Substitutions in a minibinder against the bacterial ATP synthase epsilon chain

The binder covered a patch of strands and loops on the bacterial ATP synthase epsilon chain, together with part of a neighbouring helix. Much of this surface was nonpolar, with several charged side chains among the rest.

Target sequence: MISEFKLEITTPTGRVYSKAVDMVTLPGREGEMGILPQHAPLIALLGDGEIVARRGDQEDRLLVTGGCVEITPERVAVITVFATPEDAIDADKAQAARARAEARLKENISPEEVALVQASLTHSLAQLKIKRRPPQR

Starting binder, 65 residues: SHKKSISEDIVPLRELIFLFKKEQKKIKKKKKKKGGSKEAEEEAEYLKELLKRLEKILKALEKKQ

Computed backbone of the complex, before any changes:
Amino acid sequence: MISEFKLEITTPTGRVYSKAVDMVTLPGREGEMGILPQHAPLIALLGDGEIVARRGDQEDRLLVTGGCVEITPERVAVITVFATPEDAIDADKAQAARARAEARLKENISPEEVALVQASLTHSLAQLKIKRRPPQR
Amino acid sequence: SHKKSISEDIVPLRELIFLFKKEQKKIKKKKKKKGGSKEAEEEAEYLKELLKRLEKILKALEKKQ
């Protein structure tokens, strides 16, 4: 009897997360999705937001921007453009990424590049919002 | 389940695959420039597997049309 499932979160630059968990909350495009073991097969698109993964008393939180998820009874595979564990957010790096994305959007770039750069901007802003929660001084 | 259509899933997924193929191209250029470094080879192989999985997902969605 399966009381856990494998959660994998993968970006173009690598696998960011791979653990057995007993629950995951995903930012689905049509709303927040809670996934438990033995969930029926489902393919869905992700919006922007937090993945919250739980195993017993442990909770891992990751910011993701865009992507898709393939759900099976034993496995949840998230494929996303950007993913950052919240405890790994570096405000200086996020600020630099924001500035680069803003500068890139002012250039003549293709529609496909605009989509990628906008995703990068969204991701950096989300990171900064978490690190700059009031009061930040 | 509200108003979800297969065509709405396919269009964003095709765009995601296009973006990942573009990153694959960048990694292949880095691989050539660095003379086949281990990091570049690992990145290229990993992205190849990712794209394979994404294309399987797209095919599954297209069959539901």
């Amino acid at each position: 009897m399966i009381s856990e499932f494998k959660l994998e979160i993968t970006t173009p630059t690598g696998r960011v997360y791979s653990k057995a968990v007993d629950m995951v909350t995903l930012p689905g495009r049509e709303g927040e999705m809670g996934i438990l073991p033995q969930h029926a097969p489902l393919i869905a698109l992700l919006g922007d937001g937090e993945i919250v993964a739980r195993r017993g008393d442990q909770e891992d939180r990751l910011l993701v921007t865009g992507g898709c998820v393939e759900i099976t009874p034993e496995r949840v595979a998230v494929i996303t453009v950007f993913a950052t564990p919240e405890d790994a957010i570096d405000a200086d790096k996020a600020q630099a990424a924001r500035a680069r994305a803003e500068a890139r959007l002012k250039e003549n770039i293709s529609p496909e590049e605009v989509a990628l750069v906008q995703a990068s901007l969204t991701h950096s802003l989300a990171q900064l919002k978490i690190k700059r929660r009031p009061p930040q001084r | 389940s509200h108003k979800k259509s297969i065509s709405e899933d396919i269009v964003p997924l095709r765009e995601l695959i296009f973006l990942f193929k573009k990153e694959q191209k960048k990694i292949k250029k880095k691989k050539k420039k660095k003379g086949g470094s281990k990091e570049a080879e690992e990145e290229a192989e990993y992205l190849k597997e990712l794209l394979k999985r994404l294309e399987k997902i797209l095919k599954a969605l297209e069959k539901k049309q």

Binder helix 1 reached from target R29 and E30 to target E112 and L116, while helix 2 lay over target T10, I43 and I79. All structures and effects on binding described here were computed, so they are plausible estimates rather than measurements. Each variant was made from the best design so far, called the reference, and compared with it. Substitutions always refer to the binder.

Variant 1. K4N/D9G/F18A left the modelled interaction about the same. Binder N4 lost the contact with target E30, and binder A18 no longer reached target E112. Those contacts may have been dispensable, or offset by new ones such as binder L16 against target V81. The starting design remained the reference.

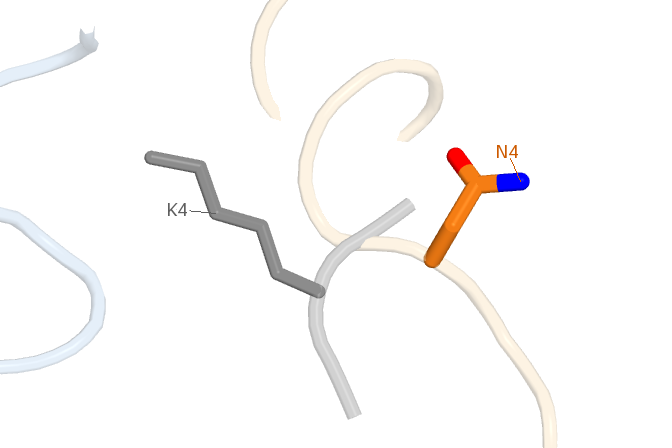
K4N, with the old binder laid onto the new pose, the old side chain gray and the new one orange; target residues, blue in close-ups, are too distant to be drawn here. In every panel, a dashed line is a polar contact in that particular model; only those that persist from model to model count as bonds in the text.

Variant 2. With K3R/K4E/F20Y, the modelled interaction was essentially unchanged. Binder Y20 kept the ring contacts with target T11, P12 and I79 and added hydrogen bonds to the backbone of target T10 and T80. Binder position 4 lost target E30, and position 3 still had no steady partner. Nothing was carried forward.

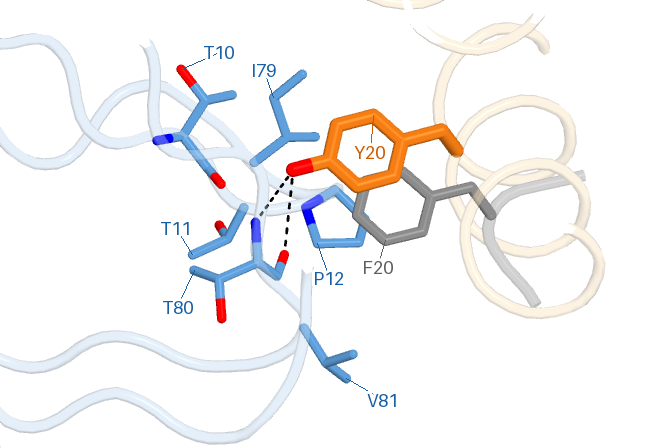
F20Y with target T10, T11, P12, I79, T80 and V81.

Variant 3. E23Y/Y46H strengthened the modelled interaction and became the reference. Binder Y23 covered target T13 as well as P12, plausibly suiting this uncharged loop better than glutamate had. Binder H46 gave up the tyrosine's hydrogen bonds to target T10 and R15 and bonded to the backbone of target T11. Either substitution could have supplied the gain.

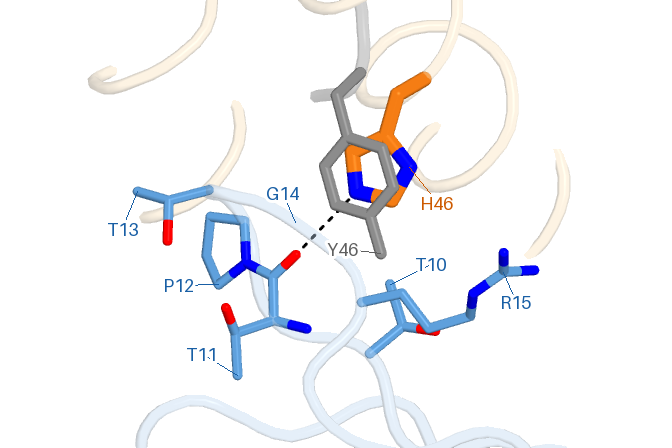
Y46H beside target residues T10 through R15.

Variant 4. K4R/L16I/F20Y weakened the modelled interaction and was dropped. In the reference, binder L16 rested on target G67 and V81, and binder F20 on target P12 and I79. The variant could not be placed reliably, so its contacts offered no explanation.

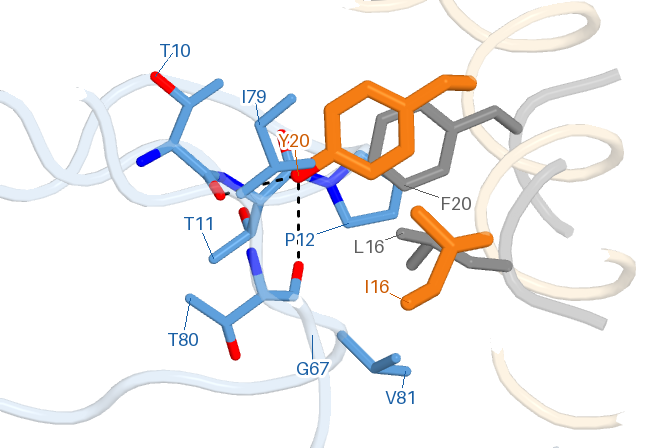
F20Y and L16I with target P12, G67, I79, V81 and nearby residues.

Variant 5. After H46Y/L47F, the modelled interaction was weaker, and the reference stood. Restoring tyrosine at binder position 46 exchanged the hydrogen bond to the target T11 backbone for one to target T10 and lost contact with target G14. Binder F47 met target P12 as leucine had. Histidine may have fitted this loop better, although the bulkier F47 could also have been responsible.

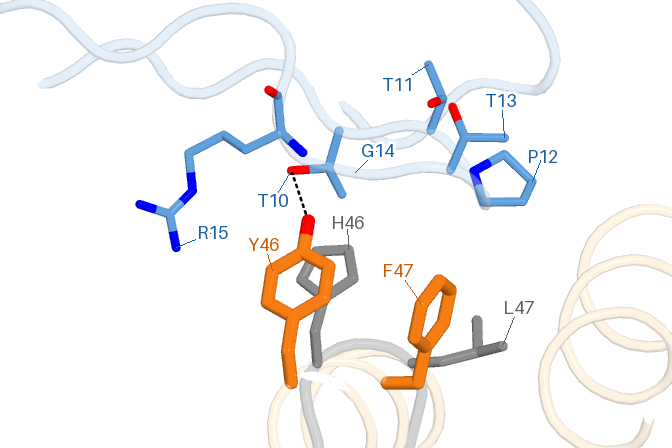
H46Y and L47F beside target residues T10 through R15.

Variant 6. P12N/L19K/F20L made the modelled interaction much weaker and was discarded. No dependable arrangement of the complex emerged. Binder L19 had covered target V81 and L116, while binder F20 covered target P12 and I79. Adding a charge and removing an aromatic ring probably disrupted this nonpolar cluster, though the effect of P12N could not be separated.

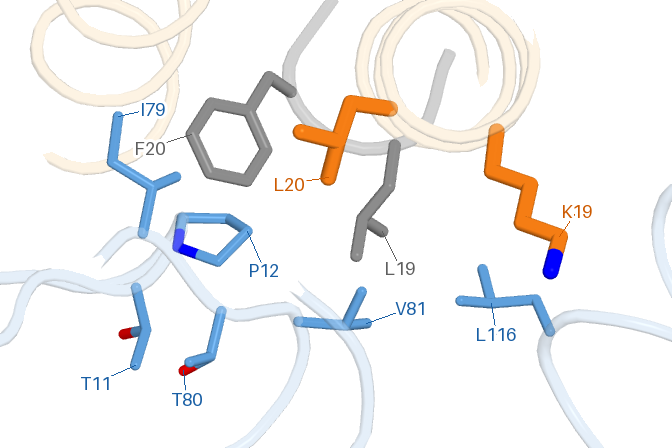
F20L and L19K with target T11, P12, I79, T80, V81 and L116.

Variant 7. L13M alone gave a stronger modelled interaction and was kept. In the reference, binder L13 had no persistent target partner, whereas methionine reached target C68. Its longer, flexible, unbranched side chain presumably made this nonpolar contact easier. Binder H46 also traded contact with target T10 for target P12.

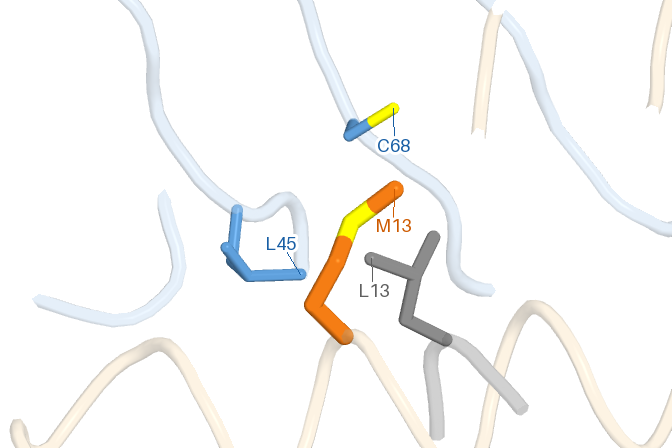
L13M with target L45 and C68.

Variant 8. With P12A/K22L/I57V, the modelled interaction grew stronger, and all three entered the reference. Binder L22 kept target E112 and added target L116, a natural partner for leucine. Binder A12 still met target R29 and L45, and binder V57 still met target I43 and E70. Replacing proline may also have steadied helix 1, but no substitution was tested alone.

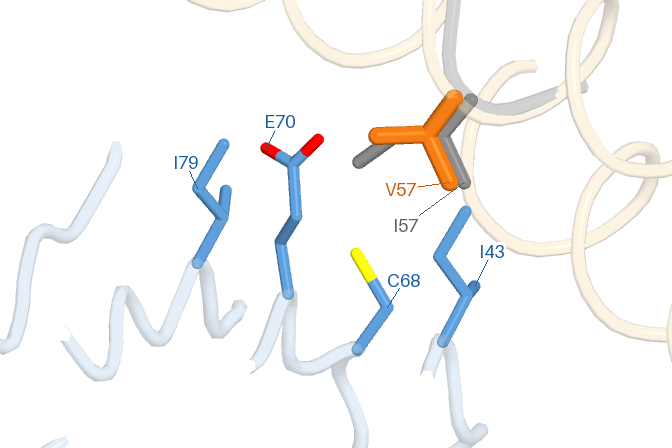
I57V with target I43, C68, E70 and I79.

Variant 9. D9I/K26N/L50D produced a weaker modelled interaction and was not retained. Binder D50 formed salt bridges with target R15 and R75 and a hydrogen bond to target T10, but it lost target I79 and sat near the like charge of target E8. Binder N26 only grazed target L116, which lysine had covered. The new polar bonds perhaps failed to repay the lost packing and the cost of stripping water from aspartate.

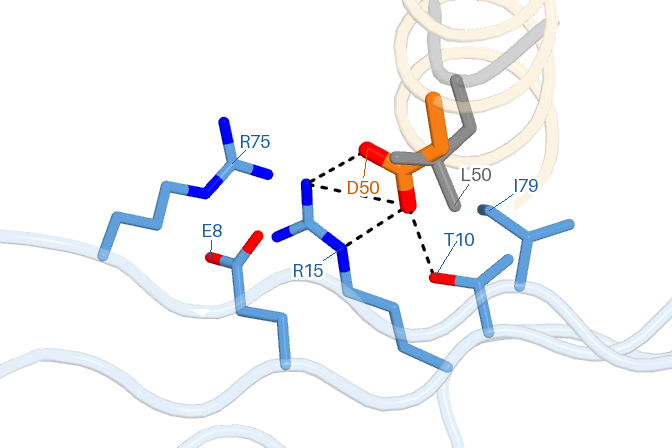
L50D with target E8, T10, R15, R75 and I79, the old binder laid onto the new pose.

Variant 10. L16I/E43A/L54D weakened the modelled interaction, leaving the reference in place. The binder shifted: its D54 lost target I79, its A43 moved onto target T10 and I79, and its A12 left target R29 and L45. Binder I16 kept target G67 but lost C68. A charge near nonpolar target I79 was one plausible cause; another was L16I, which variant 4 shared.

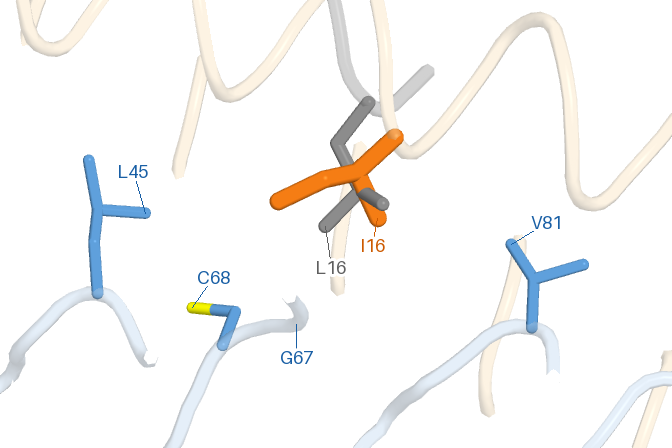
L16I with target L45, G67, C68 and V81.

Variant 11. S5R/F20Y made no appreciable difference to the modelled interaction and was not adopted. Binder R5 gained a salt bridge with target E30, and binder Y20 bonded to the backbone of target T80. However, the ring lost target V81, and binder Y23 lost target T13, so gains and losses may have cancelled.

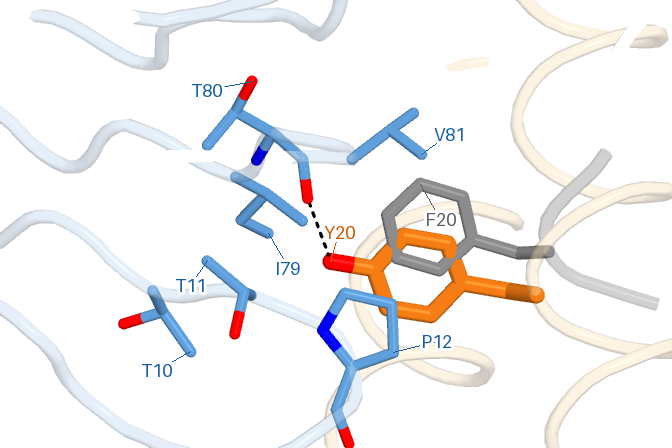
F20Y among target T10, T11, P12, I79, T80 and V81.

Variant 12. Under E8W/Y23V/H46T, the modelled interaction became far weaker, and the reference was retained. Binder H46 had bonded to the backbone of target T11 and G14, whereas the shorter threonine scarcely reached the loop. Binder V23 lost target T13, and binder W8 found no lasting partner. Together with variants 3 and 5, this suggested that a close hold on the loop mattered.

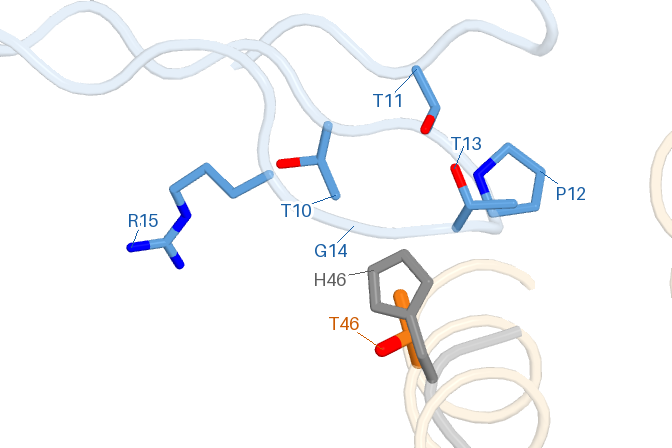
H46T beside target residues T10 through R15.

Variant 13. F20Y/K56R held the modelled interaction about level, so the reference stayed. Binder Y20 again bonded to the target T80 backbone while losing target V81, and binder R56 made no stable contact. As in variants 2 and 11, the added hydroxyl brought no evident net benefit.

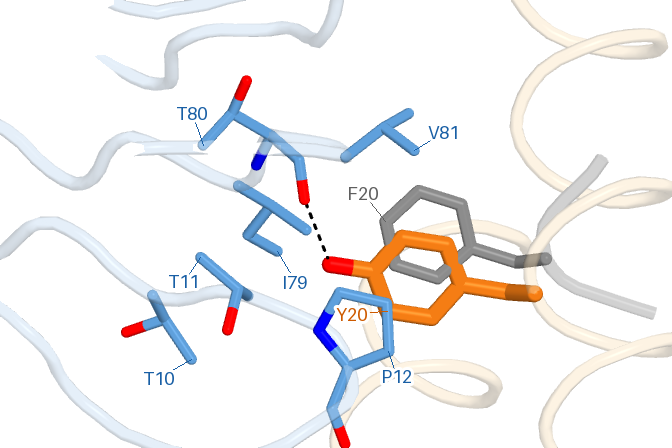
F20Y with target T10 through P12 and I79 through V81.

Variant 14. A12G/L47W/L50M greatly weakened the modelled interaction and was set aside. Binder G12 only brushed target R29 and L45. Binder W47 and M50 kept their predecessors' partners, but binder H46 lost target P12. Glycine may have loosened helix 1, or tryptophan may have crowded the loop; the modest contact changes did not fully explain so large a drop.

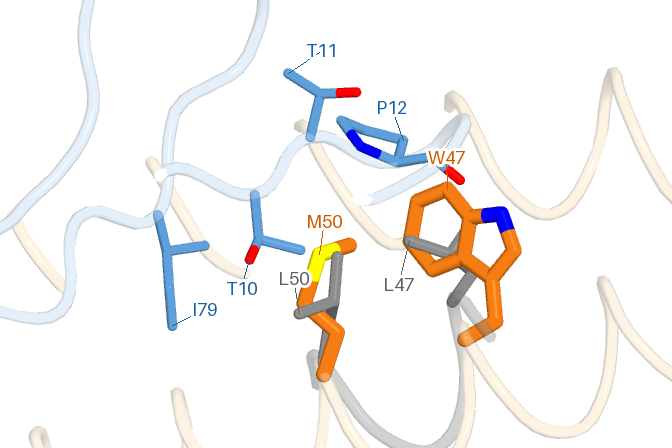
L50M and L47W with target T10, T11, P12 and I79.

Variant 15. L19I/L54A/K56R yielded a stronger modelled interaction and became the reference. Binder position 19 moved from target A115 and L116 onto target V81, while binder A54 kept only marginal contact with target I79. Salt bridges formed between binder R56 and target E70 and between binder K25 and target E112. K56R had made no such bridge in variant 13, so any benefit from it probably depended on the accompanying substitutions.

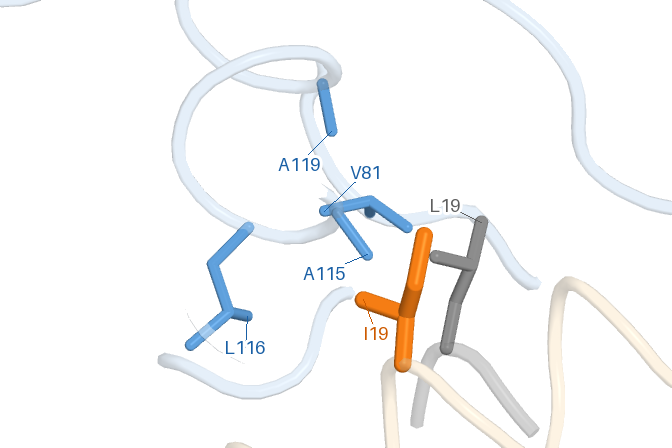
L19I with target V81, A115, L116 and A119.

Variant 16. E15T left the modelled interaction much as it was and was not kept. Binder T15 lightly touched target A115, where glutamate had made no steady contact. Elsewhere, binder E8 gained a salt bridge with target R29 while binder K25 lost its bridge to target E112, apparently part of an even exchange.

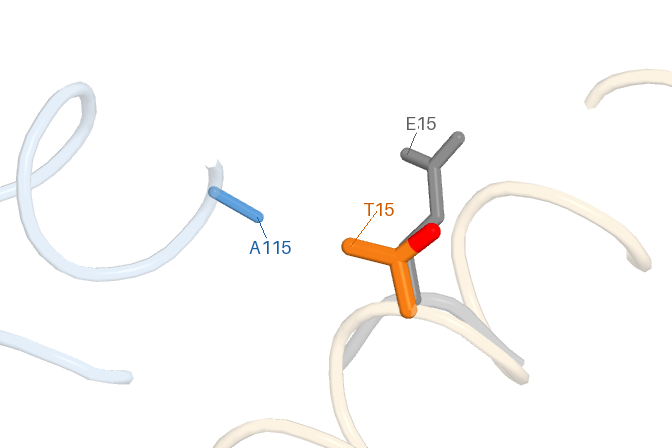
E15T with target A115.

The best design overall was variant 15, which carried P12A/L13M/L19I/K22L/E23Y/Y46H/L54A/K56R/I57V relative to the start. Its modelled interaction was far stronger than the starting design's, and its interface was predicted with confidence.

Final binder: SHKKSISEDIVAMRELIFIFKLYQKKIKKKKKKKGGSKEAEEEAEHLKELLKRAERVLKALEKKQ

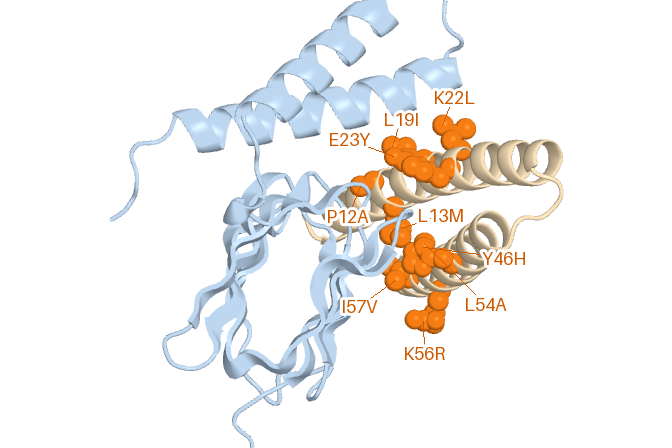
The whole final complex, with the target pale blue, the binder pale orange and side chains that differ from the start as orange spheres.

The predictions favored a largely nonpolar face on binder helix 1: A12 and M13 against target L45, with the methionine also reaching target C68; leucine at 16 over target G67; and aliphatic side chains at 19 and 22 against target V81 and L116. They favored aromatic rings at binder positions 20 and 23 around target P12, with tyrosine offering no clear advantage over phenylalanine at 20. On helix 2, they favored histidine at 46 bonding to the backbone of target T11 and G14, leucines at 47 and 50 against target P12, and R56 and V57 beside target E70. Of the retained substitutions, only L13M was tested alone.

The predictions argued against combinations that put charges at binder positions 19, 50 or 54, isoleucine at 16, aromatic bulk at 47, glycine or asparagine at 12, or smaller, nonaromatic side chains at 20, 23 and 46. Extra salt bridges and hydrogen bonds did not reliably strengthen the modelled interaction when nonpolar contacts were lost alongside them.